The surface that this nanobody covered on its target, a ketosteroid isomerase-like protein from Actinomycetes, combined a short helical stretch, strands bearing aromatic and charged side chains, and several loops. The binding labels used here rested on how well each interface fared in a predicted structure, so structures and outcomes alike were computed, not measured.

Target sequence: MDAPTAIRKICDAWIAGDNSRIAELFAEDGIFVDPLHERTLTGPADILTTNQPGVDALTEVTIELHHLLGTGDLALAEGRMSAKIVANGALMDFEFAMVAETRDGLISRLTEYFDTAPLH

Starting nanobody, numbered sequentially rather than by an antibody scheme: QVQLVESGGGLVQAGGSLRLSCTASGRTSSIDVMAWFRQAPGKEREFLATVLWSDGSTYYMDSVKGRFTISRDKGKNTVYLQMDSLKPEDTAVYYCTAVDFRYPSLAYWGQGTQVTVSS

Structure prediction before any mutation:
């Protein structure tokens, strides 16, 4: 699995609401990084636990990738995620970017950037 | 940084009731939803119920609907889980969670509180 394919599989797993599919894409020492919140998750179990409440709070997830660039073991994407809030049915969306690095067919590093400027 | 602290766990007889509390501190203004999970011995963590912070709307999994009630008090930054008609299979560690919908991958978790229901 190369890095562009890894990004597509991350997006597909969110659309499916299947958090275990996200976690299994990572190497055991693979990291998920959010530089804006200074959080780093390490390994499939940590990623699964941390992502699960968000996955359960949202439904009808769609993702549109505007750009997906890169080859081999490095890729960058930018796109938009839309979802429905389970509790009240309201719609939400935001733009994001992610950078994926792969090693031996698994994600070694995934960095996500969410638009924290006024999303309105 | 958000910190979540659960309280109210303990030992209770089957058929009894218990109320759990979870108080949030730190950067709490960005919290959009809070939820309760539980983990029984040897099982995966199970989502139970969620409450939207802004309007108090709720959603329940079928396993607890009608027996458990989630609510929140915005003034105290606190979410509650009222558990009625408790059964031995409700024995678990109960966890509070918080999500900011701008960062749905990055939930916060409490340390958990033990609930034990004896027959």
């Amino acid at each position: 699995m190369d890095a562009p394919t890894a990004i597509r599989k991350i997006c597909d797993a969110w659309i499916a609401g299947d958090n275990s599919r996200i976690a299994e894409l990572f190497a055991e020492d693979g990291i998920f990084v959010d530089p804006l919140h200074e959080r780093t998750l390490t390994g499939p179990a940590d990623i699964l636990t941390t992502n699960q409440p968000g996955v359960d709070a949202l439904t009808e997830v769609t993702i549109e990738l505007h750009h997906l660039l890169g080859t081999g073991d490095l890729a960058l994407a930018e796109g938009r995620m839309s979802a429905k809030i389970v509790a009240n049915g309201a719609l939400m969306d935001f733009e994001f970017a992610m950078v994926a690095e792969t090693r031996d067919g698994l994600i070694s590093r995934l960095t996500e950037y969410f638009d924290t400027a006024p999303l309105h | 940084q958000v910190q979540l602290v659960e309280s109210g766990g303990g030992l209770v007889q089957a058929g009894g009731s218990l109320r759990l509390s979870c108080t949030a501190s730190g950067r709490t203004s960005s919290i959009d939803v809070m939820a309760w999970f539980r983990q029984a011995p040897g099982k995966e963590r199970e989502f139970l119920a969620t409450v939207l912070w802004s309007d108090g709307s709720t959603y329940y999994m079928d396993s607890v609907k009608g027996r458990f009630t989630i609510s929140r008090d915005k003034g105290k930054n606190t979410v509650y889980l009222q558990m009625d008609s408790l059964k031995p299979e409700d024995t678990a560690v109960y966890y509070c969670t918080a999500v900011d919908f701008r960062y749905p991958s990055l939930a916060y978790w409490g340390q958990g509180t033990q609930v034990t229901v004896s027959s």

The binder's CDR3 supplied most of the contacts, reaching the target's Trp14, Phe32, Arg39, Leu58, Phe94 and Phe114. CDR2 lay along the target loop from Val86 to Asn88, while framework residues met the helical stretch around the target's Pro53. The starting design served as the running best, and each mutant was built from, and compared with, the running best of the moment.

The first mutant combined T50Y and S57W in CDR2 and gave a large predicted loss. The binder's Thr50 had grazed the target's Ala87, and its Ser57 had rested against Ala87 and Asn88. No reliable pose emerged. Two bulky rings may have crowded this loop, although neither could be blamed individually.

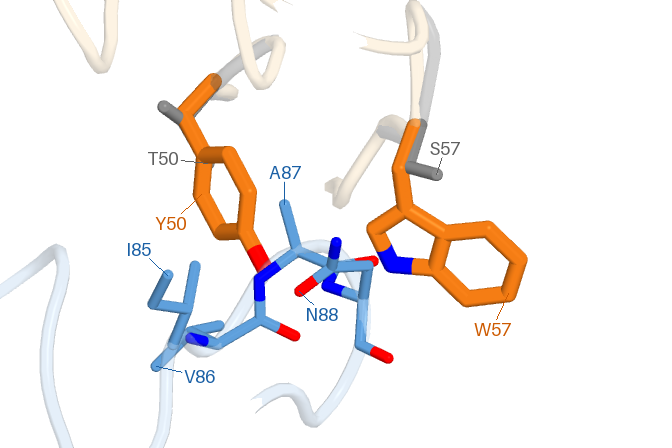
T50Y and S57W laid onto the earlier pose near target Ile85 to Asn88, with old side chains gray, new ones orange and target residues blue. The close-ups each come from a single predicted structure, whose polar contacts are dashed; the text goes by what most predictions agree on, which may be fewer bonds.

With T97Y and Y103I in CDR3, computed binding went down sharply. The binder's Thr97 had contacted the target's Pro53, and its Tyr103 had lain against His37, Phe114 and Thr116. This mutant could not be placed with confidence, leaving the effect of each change unresolved.

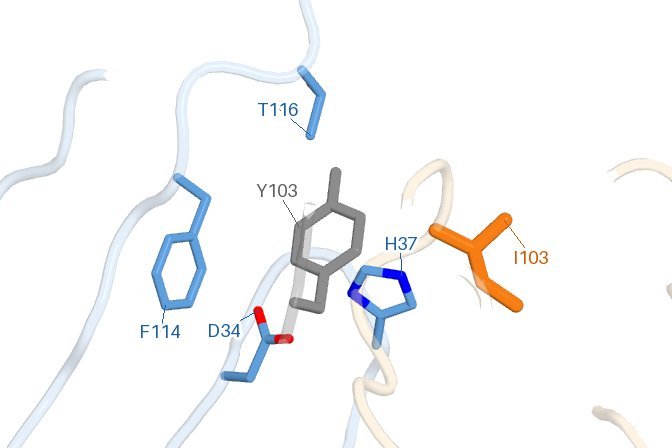
Y103I laid onto the earlier pose beside target Asp34, His37, Phe114 and Thr116.

Y103S alone was expected to enhance affinity. Serine gave up the ring's contacts with the target's Phe114 and Thr116, kept His37, and formed a hydrogen bond to Asp34. The binder's Pro104 now reached the target's Phe114, and its Ser105 bonded to Glu112, suggesting that a smaller residue let the loop settle better. This mutant became the running best.

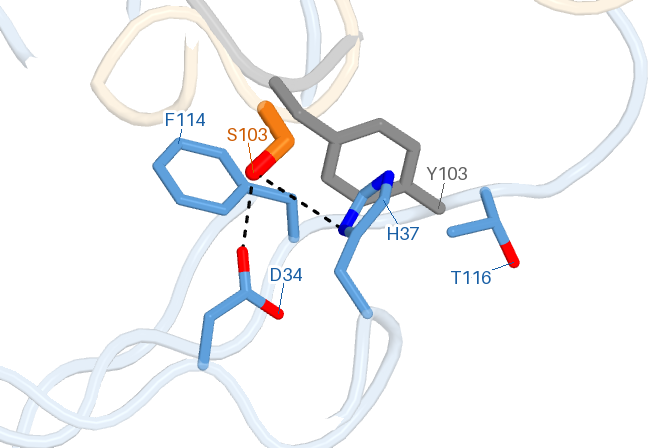
Y103S with target Asp34, His37, Phe114 and Thr116.

Pairing Y59I with R102E produced a large predicted loss. The binder's Tyr59 had covered the target's Val86, and its Arg102 had leaned on Phe94. No dependable pose remained, though a negative charge near the target's Asp115 was one plausible liability.

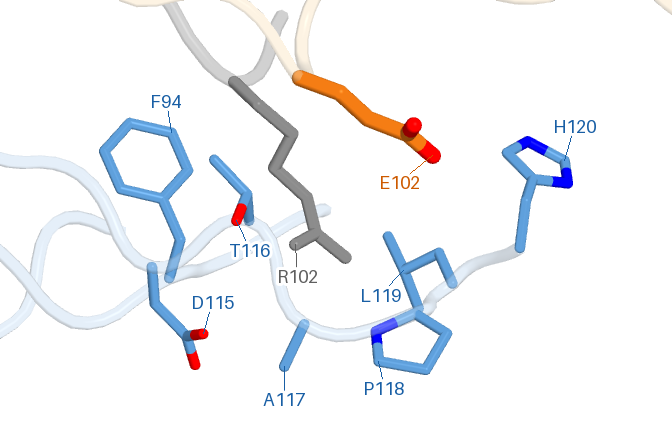
R102E laid onto the earlier pose near target Phe94 and Asp115 to His120.

F101Y with S105K was expected to reduce affinity greatly. The binder's Phe101 had occupied a hydrophobic patch formed by the target's Ala57, Leu58, Ile85 and Met92. In a shifted pose, tyrosine instead met Arg39, Gly54 and Leu119. Lysine lost the serine's contact with the target's Phe32 and its bond to Glu112. Either the added hydroxyl or the long charged chain could have displaced the loop.

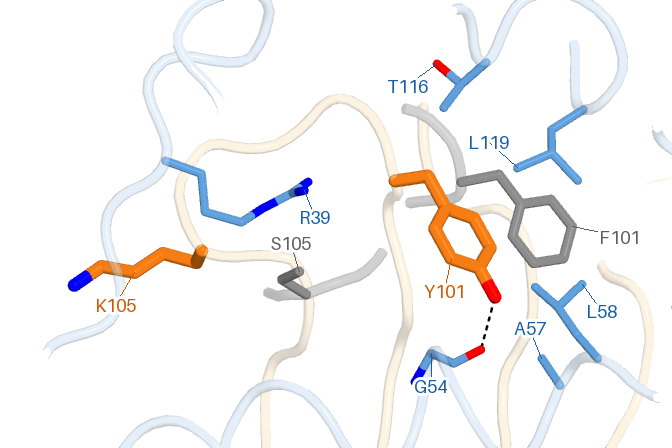
F101Y and S105K, with the old binder laid onto the new pose, near target Arg39, Gly54, Leu58 and Leu119.

Computed binding went down with P104F and S105G. The binder's Pro104 had touched the target's Trp14 and Phe114, whereas phenylalanine reached Trp14, Met81, Phe94, Phe96, Met98 and Glu112. Glycine exchanged the serine's contacts for a backbone bond to the target's Gly54. The wider hydrophobic contact brought no net benefit, perhaps because the loop had lost proline's rigidity.

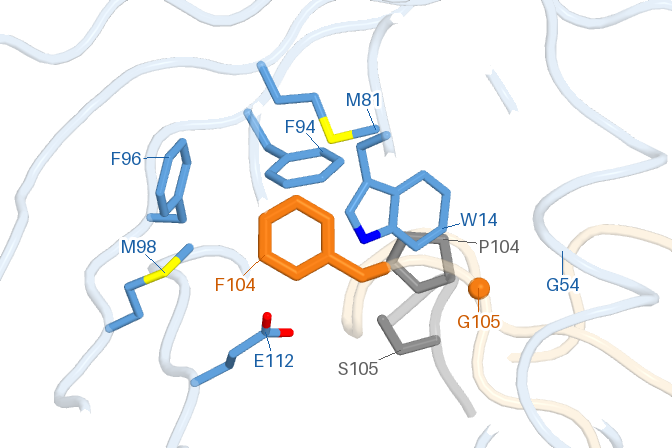
P104F and S105G with target Trp14, Gly54, Met81, Phe94, Phe96, Met98 and Glu112.

The combination of F101L and P104F brought a large predicted loss. Leucine retained the target's Leu58, Ile85 and Met92 but not Ala57, and phenylalanine again reached Met81 and Phe96. The binder's Ser105 lost its bond to the target's Glu112, while its Arg27 gained a salt bridge to Glu38. Suspicion fell on P104F, shared with the previous mutant, although it had not been isolated.

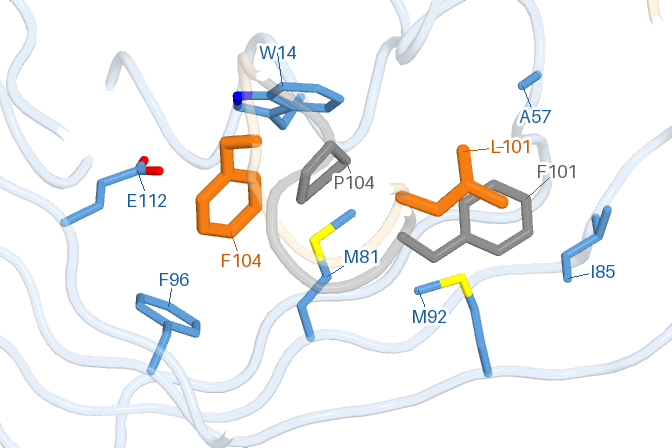
F101L and P104F with target Trp14, Ala57, Met81, Ile85, Met92, Phe96 and Glu112.

T50V together with S103A yielded a predicted gain, and both changes were carried into the running best. Valine brushed the target's Val86 where threonine had brushed Ala87. Alanine stayed against the target's His37 but could not bond to Asp34. These contacts did not explain the gain, but they suggested that the hydrogen bond was dispensable.

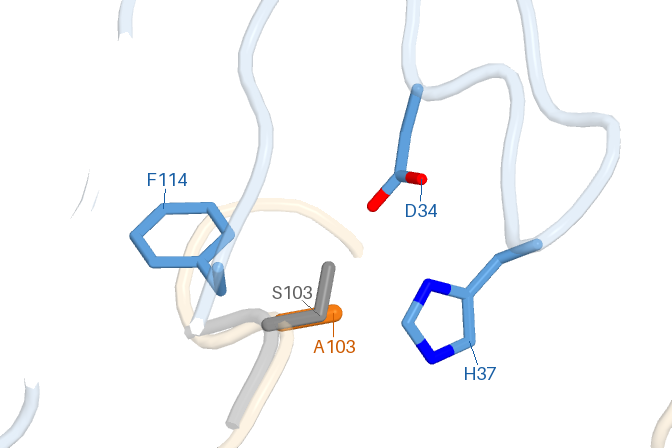
S103A with target Asp34, His37 and Phe114.

After the single change R102M, computed binding fell steeply. In the running best, the binder's Arg102 had bonded to the backbone of the target's Thr116 and lain against Leu119. Methionine made only nonpolar contact with Phe94 and Thr116. Length alone was apparently insufficient, and the site seemed to favor arginine's charged, hydrogen-bonding tip.

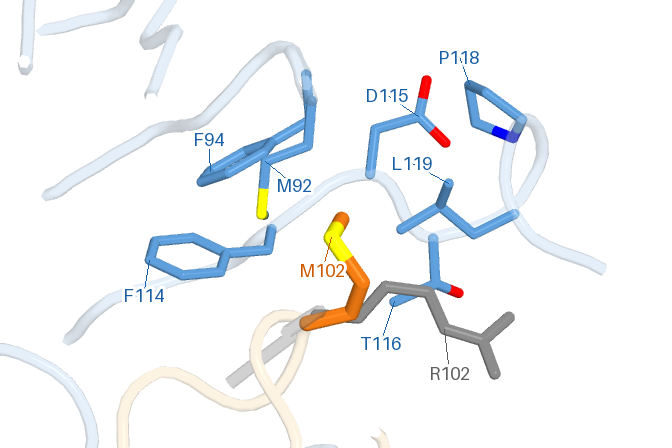
R102M with target Phe94, Asp115, Thr116, Pro118 and Leu119.

A mutant carrying S57Y and L106I showed a large predicted loss. The pose changed, moving binder position 57 from the target's Ala87 and Asn88 to Asp93, Phe94 and Thr116. The binder's Leu106 had nestled among the target's Phe32, Asp34, Arg39 and Leu41, with a backbone bond to Arg39, but isoleucine merely skimmed Ala87. Added bulk or altered branching might each have upset the fit.

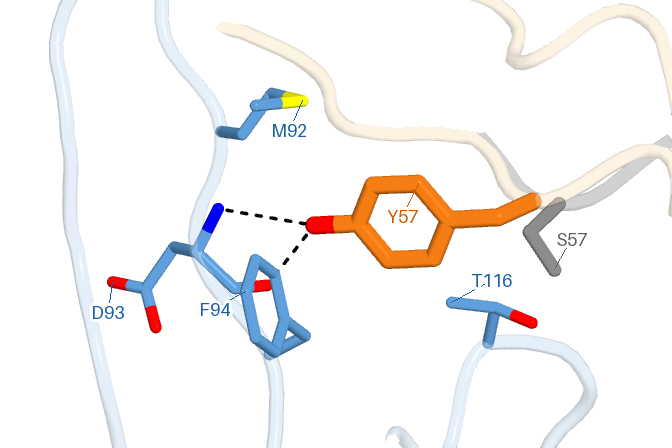
S57Y, with the old binder laid onto the new pose, near target Met92, Asp93, Phe94 and Thr116.

Y59P and S105T together were expected to reduce affinity. The binder again sat differently. Proline met the target's Met92, Asp93 and Phe94 in place of Val86, and threonine lay loosely by Ala87, away from the serine's partner Phe32. The new contacts apparently failed to replace those of the original arrangement.

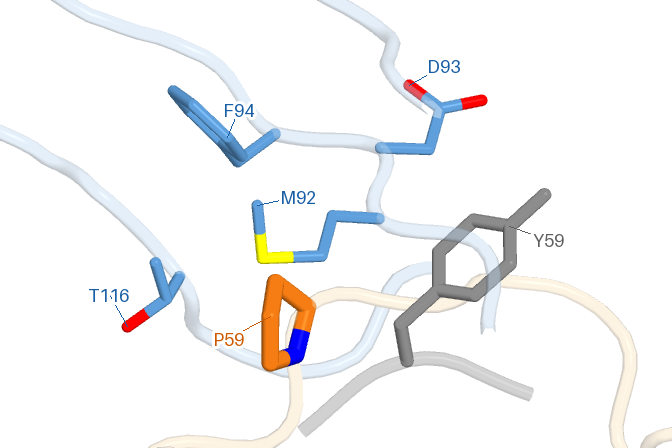
Y59P, with the old binder laid onto the new pose, near target Met92, Asp93, Phe94 and Thr116.

S57R by itself sent computed binding far down. Arginine lay against the target's Phe94, Phe114, Asp115 and Thr116 in a different pose, abandoning Ala87 and Asn88. Taken with the tryptophan and tyrosine mutants, this implied that binder position 57 needed a small side chain.

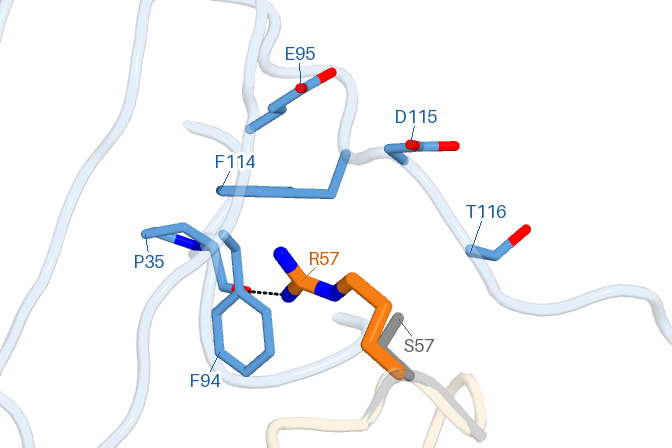
S57R, with the old binder laid onto the new pose, near target Phe94, Phe114, Asp115 and Thr116.

A large predicted loss followed S105P and Y108E. Glutamate formed a salt bridge with the target's Arg39, against which tyrosine had rested. However, proline left the target's Phe32 for faint contact with Thr50 and Asn51, and the binder's Pro104 lost Phe94. A second consecutive proline may have distorted the loop, and the attractive charge pair did not rescue the mutant.

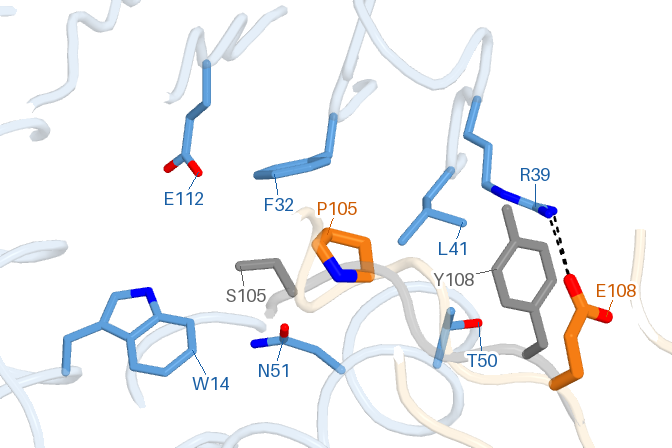
S105P and Y108E with target Phe32, Arg39, Thr50 and Asn51.

P104S was expected to reduce affinity severely. Proline had contacted the target's Phe94 and Phe114, whereas serine found no stable partner. The pose shifted, and the binder's Phe37, Ser105 and Leu106 lost contacts too. Since phenylalanine had also fared poorly here, proline probably supplied loop shape as well as a nonpolar surface.

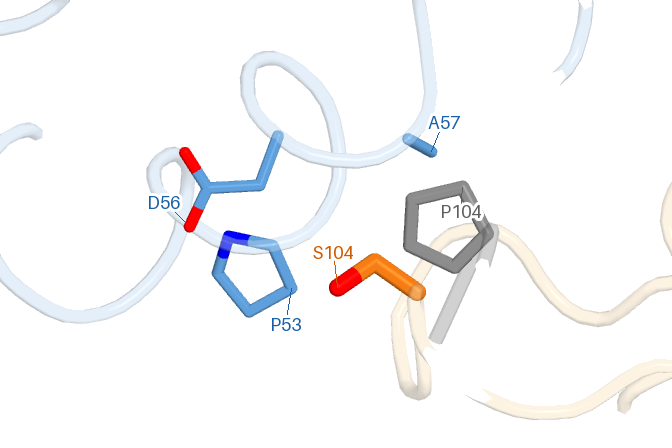
P104S, with the old binder laid onto the new pose, near target Pro53, Asp56 and Ala57.

Computed binding dropped substantially with V99F and R102V. Phenylalanine added the target's Ala57 to the existing Pro53 and Gly54 contacts. Valine at binder position 102 touched the target's Leu36, His37, Thr116 and Leu119 but lacked arginine's hydrogen bond, and the binder's Pro104 lost Phe94 and Phe114. The result agreed with a need for arginine, though V99F could have contributed.

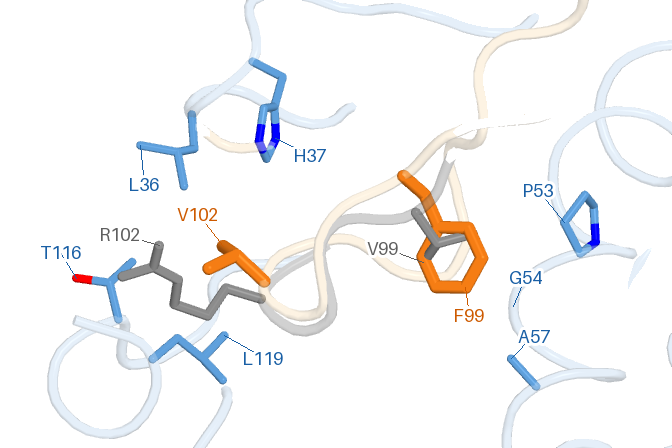
V99F and R102V with target Leu36, His37, Pro53, Gly54, Ala57, Thr116 and Leu119.

F101L with A103N gave a predicted gain and became the running best. Leucine held the target's Leu58, Ile85 and Met92 while releasing Ala57. Asparagine traded the target's His37 for Phe114 and restored a bond to Asp34. The binder's Arg102 gained a salt bridge to the target's Asp115 and a bond to the Pro118 backbone, and its Pro104 reached Leu58. Credit belonged to the pair, but leucine's presence here made P104F the likelier cause of their earlier joint loss.

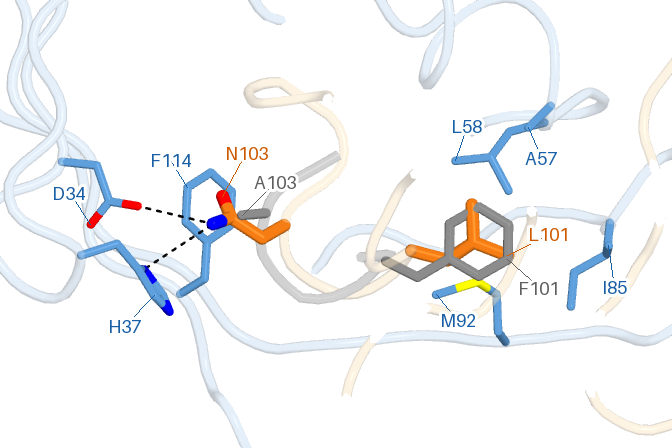
F101L and A103N with target Asp34, His37, Ala57, Leu58, Ile85, Met92 and Phe114.

Y59W left computed binding essentially unchanged and was not kept. Tryptophan covered the target's Val86 as tyrosine had, so either ring seemed adequate. The binder's Arg102 lost its links to the target's Asp115, Ala117 and Pro118, which cautioned against treating those particular bonds as essential.

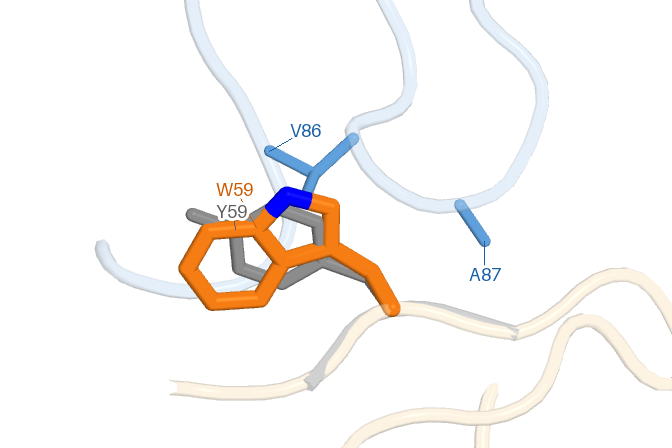
Y59W with target Val86 and Ala87.

S105G was likewise predicted to be about neutral, and the running best stood. Glycine lost the serine's contact with the target's Phe32 and its bond to Glu112, only grazing nearby residues, while the binder's Leu106 regained side-chain contact with Arg39. Smallness seemed to matter more here than the hydroxyl, which again pointed to P104F in their earlier pairing.

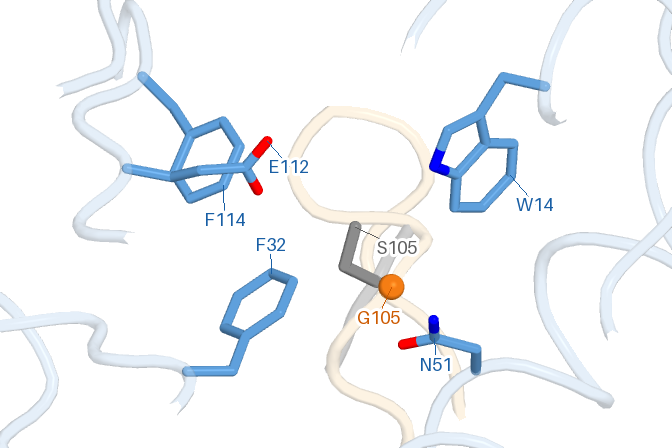
S105G with target Trp14, Phe32, Asn51, Glu112 and Phe114.

The best design overall was therefore the mutant that introduced F101L and A103N. It differed from the start by T50V, F101L and Y103N, and showed a large predicted gain with a confidently modelled interface.

Final sequence: QVQLVESGGGLVQAGGSLRLSCTASGRTSSIDVMAWFRQAPGKEREFLAVVLWSDGSTYYMDSVKGRFTISRDKGKNTVYLQMDSLKPEDTAVYYCTAVDLRNPSLAYWGQGTQVTVSS

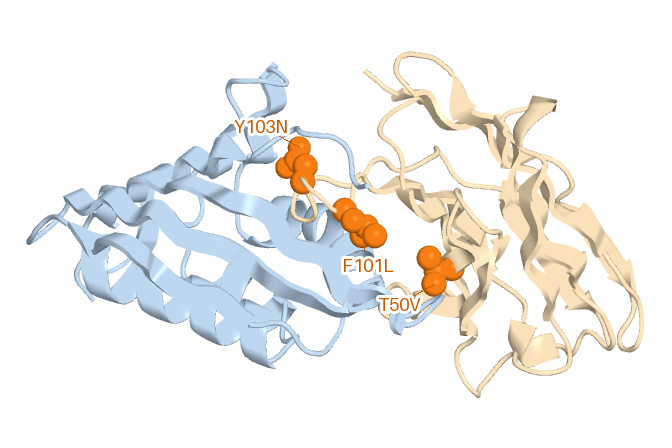
The final complex, with the target pale blue, the binder pale orange and side chains that differ from the start shown as orange spheres.

The predictions favored a binder whose CDR3 carried the interface. They preferred a hydrophobic residue at 101 against the target's Leu58, Ile85 and Met92, arginine at 102 beside the target's C-terminal loop, and proline at 104 near its Trp14 and Phe94. Binder position 103 suited a compact residue, with or without a bond to the target's Asp34, and 105 accepted serine or glycine. The binder's Leu106, Ala107 and Trp109 supplied hydrogen bonds around the target's Arg39, Thr49 and Thr50, although their importance was never isolated. In CDR2, the models favored serine at 57 and accepted tyrosine or tryptophan at 59. They argued against bulk at 57 and against replacing the binder's Arg102 or Pro104, and, less certainly, against anything larger than serine at 105, even when a mutant offered new contacts in exchange.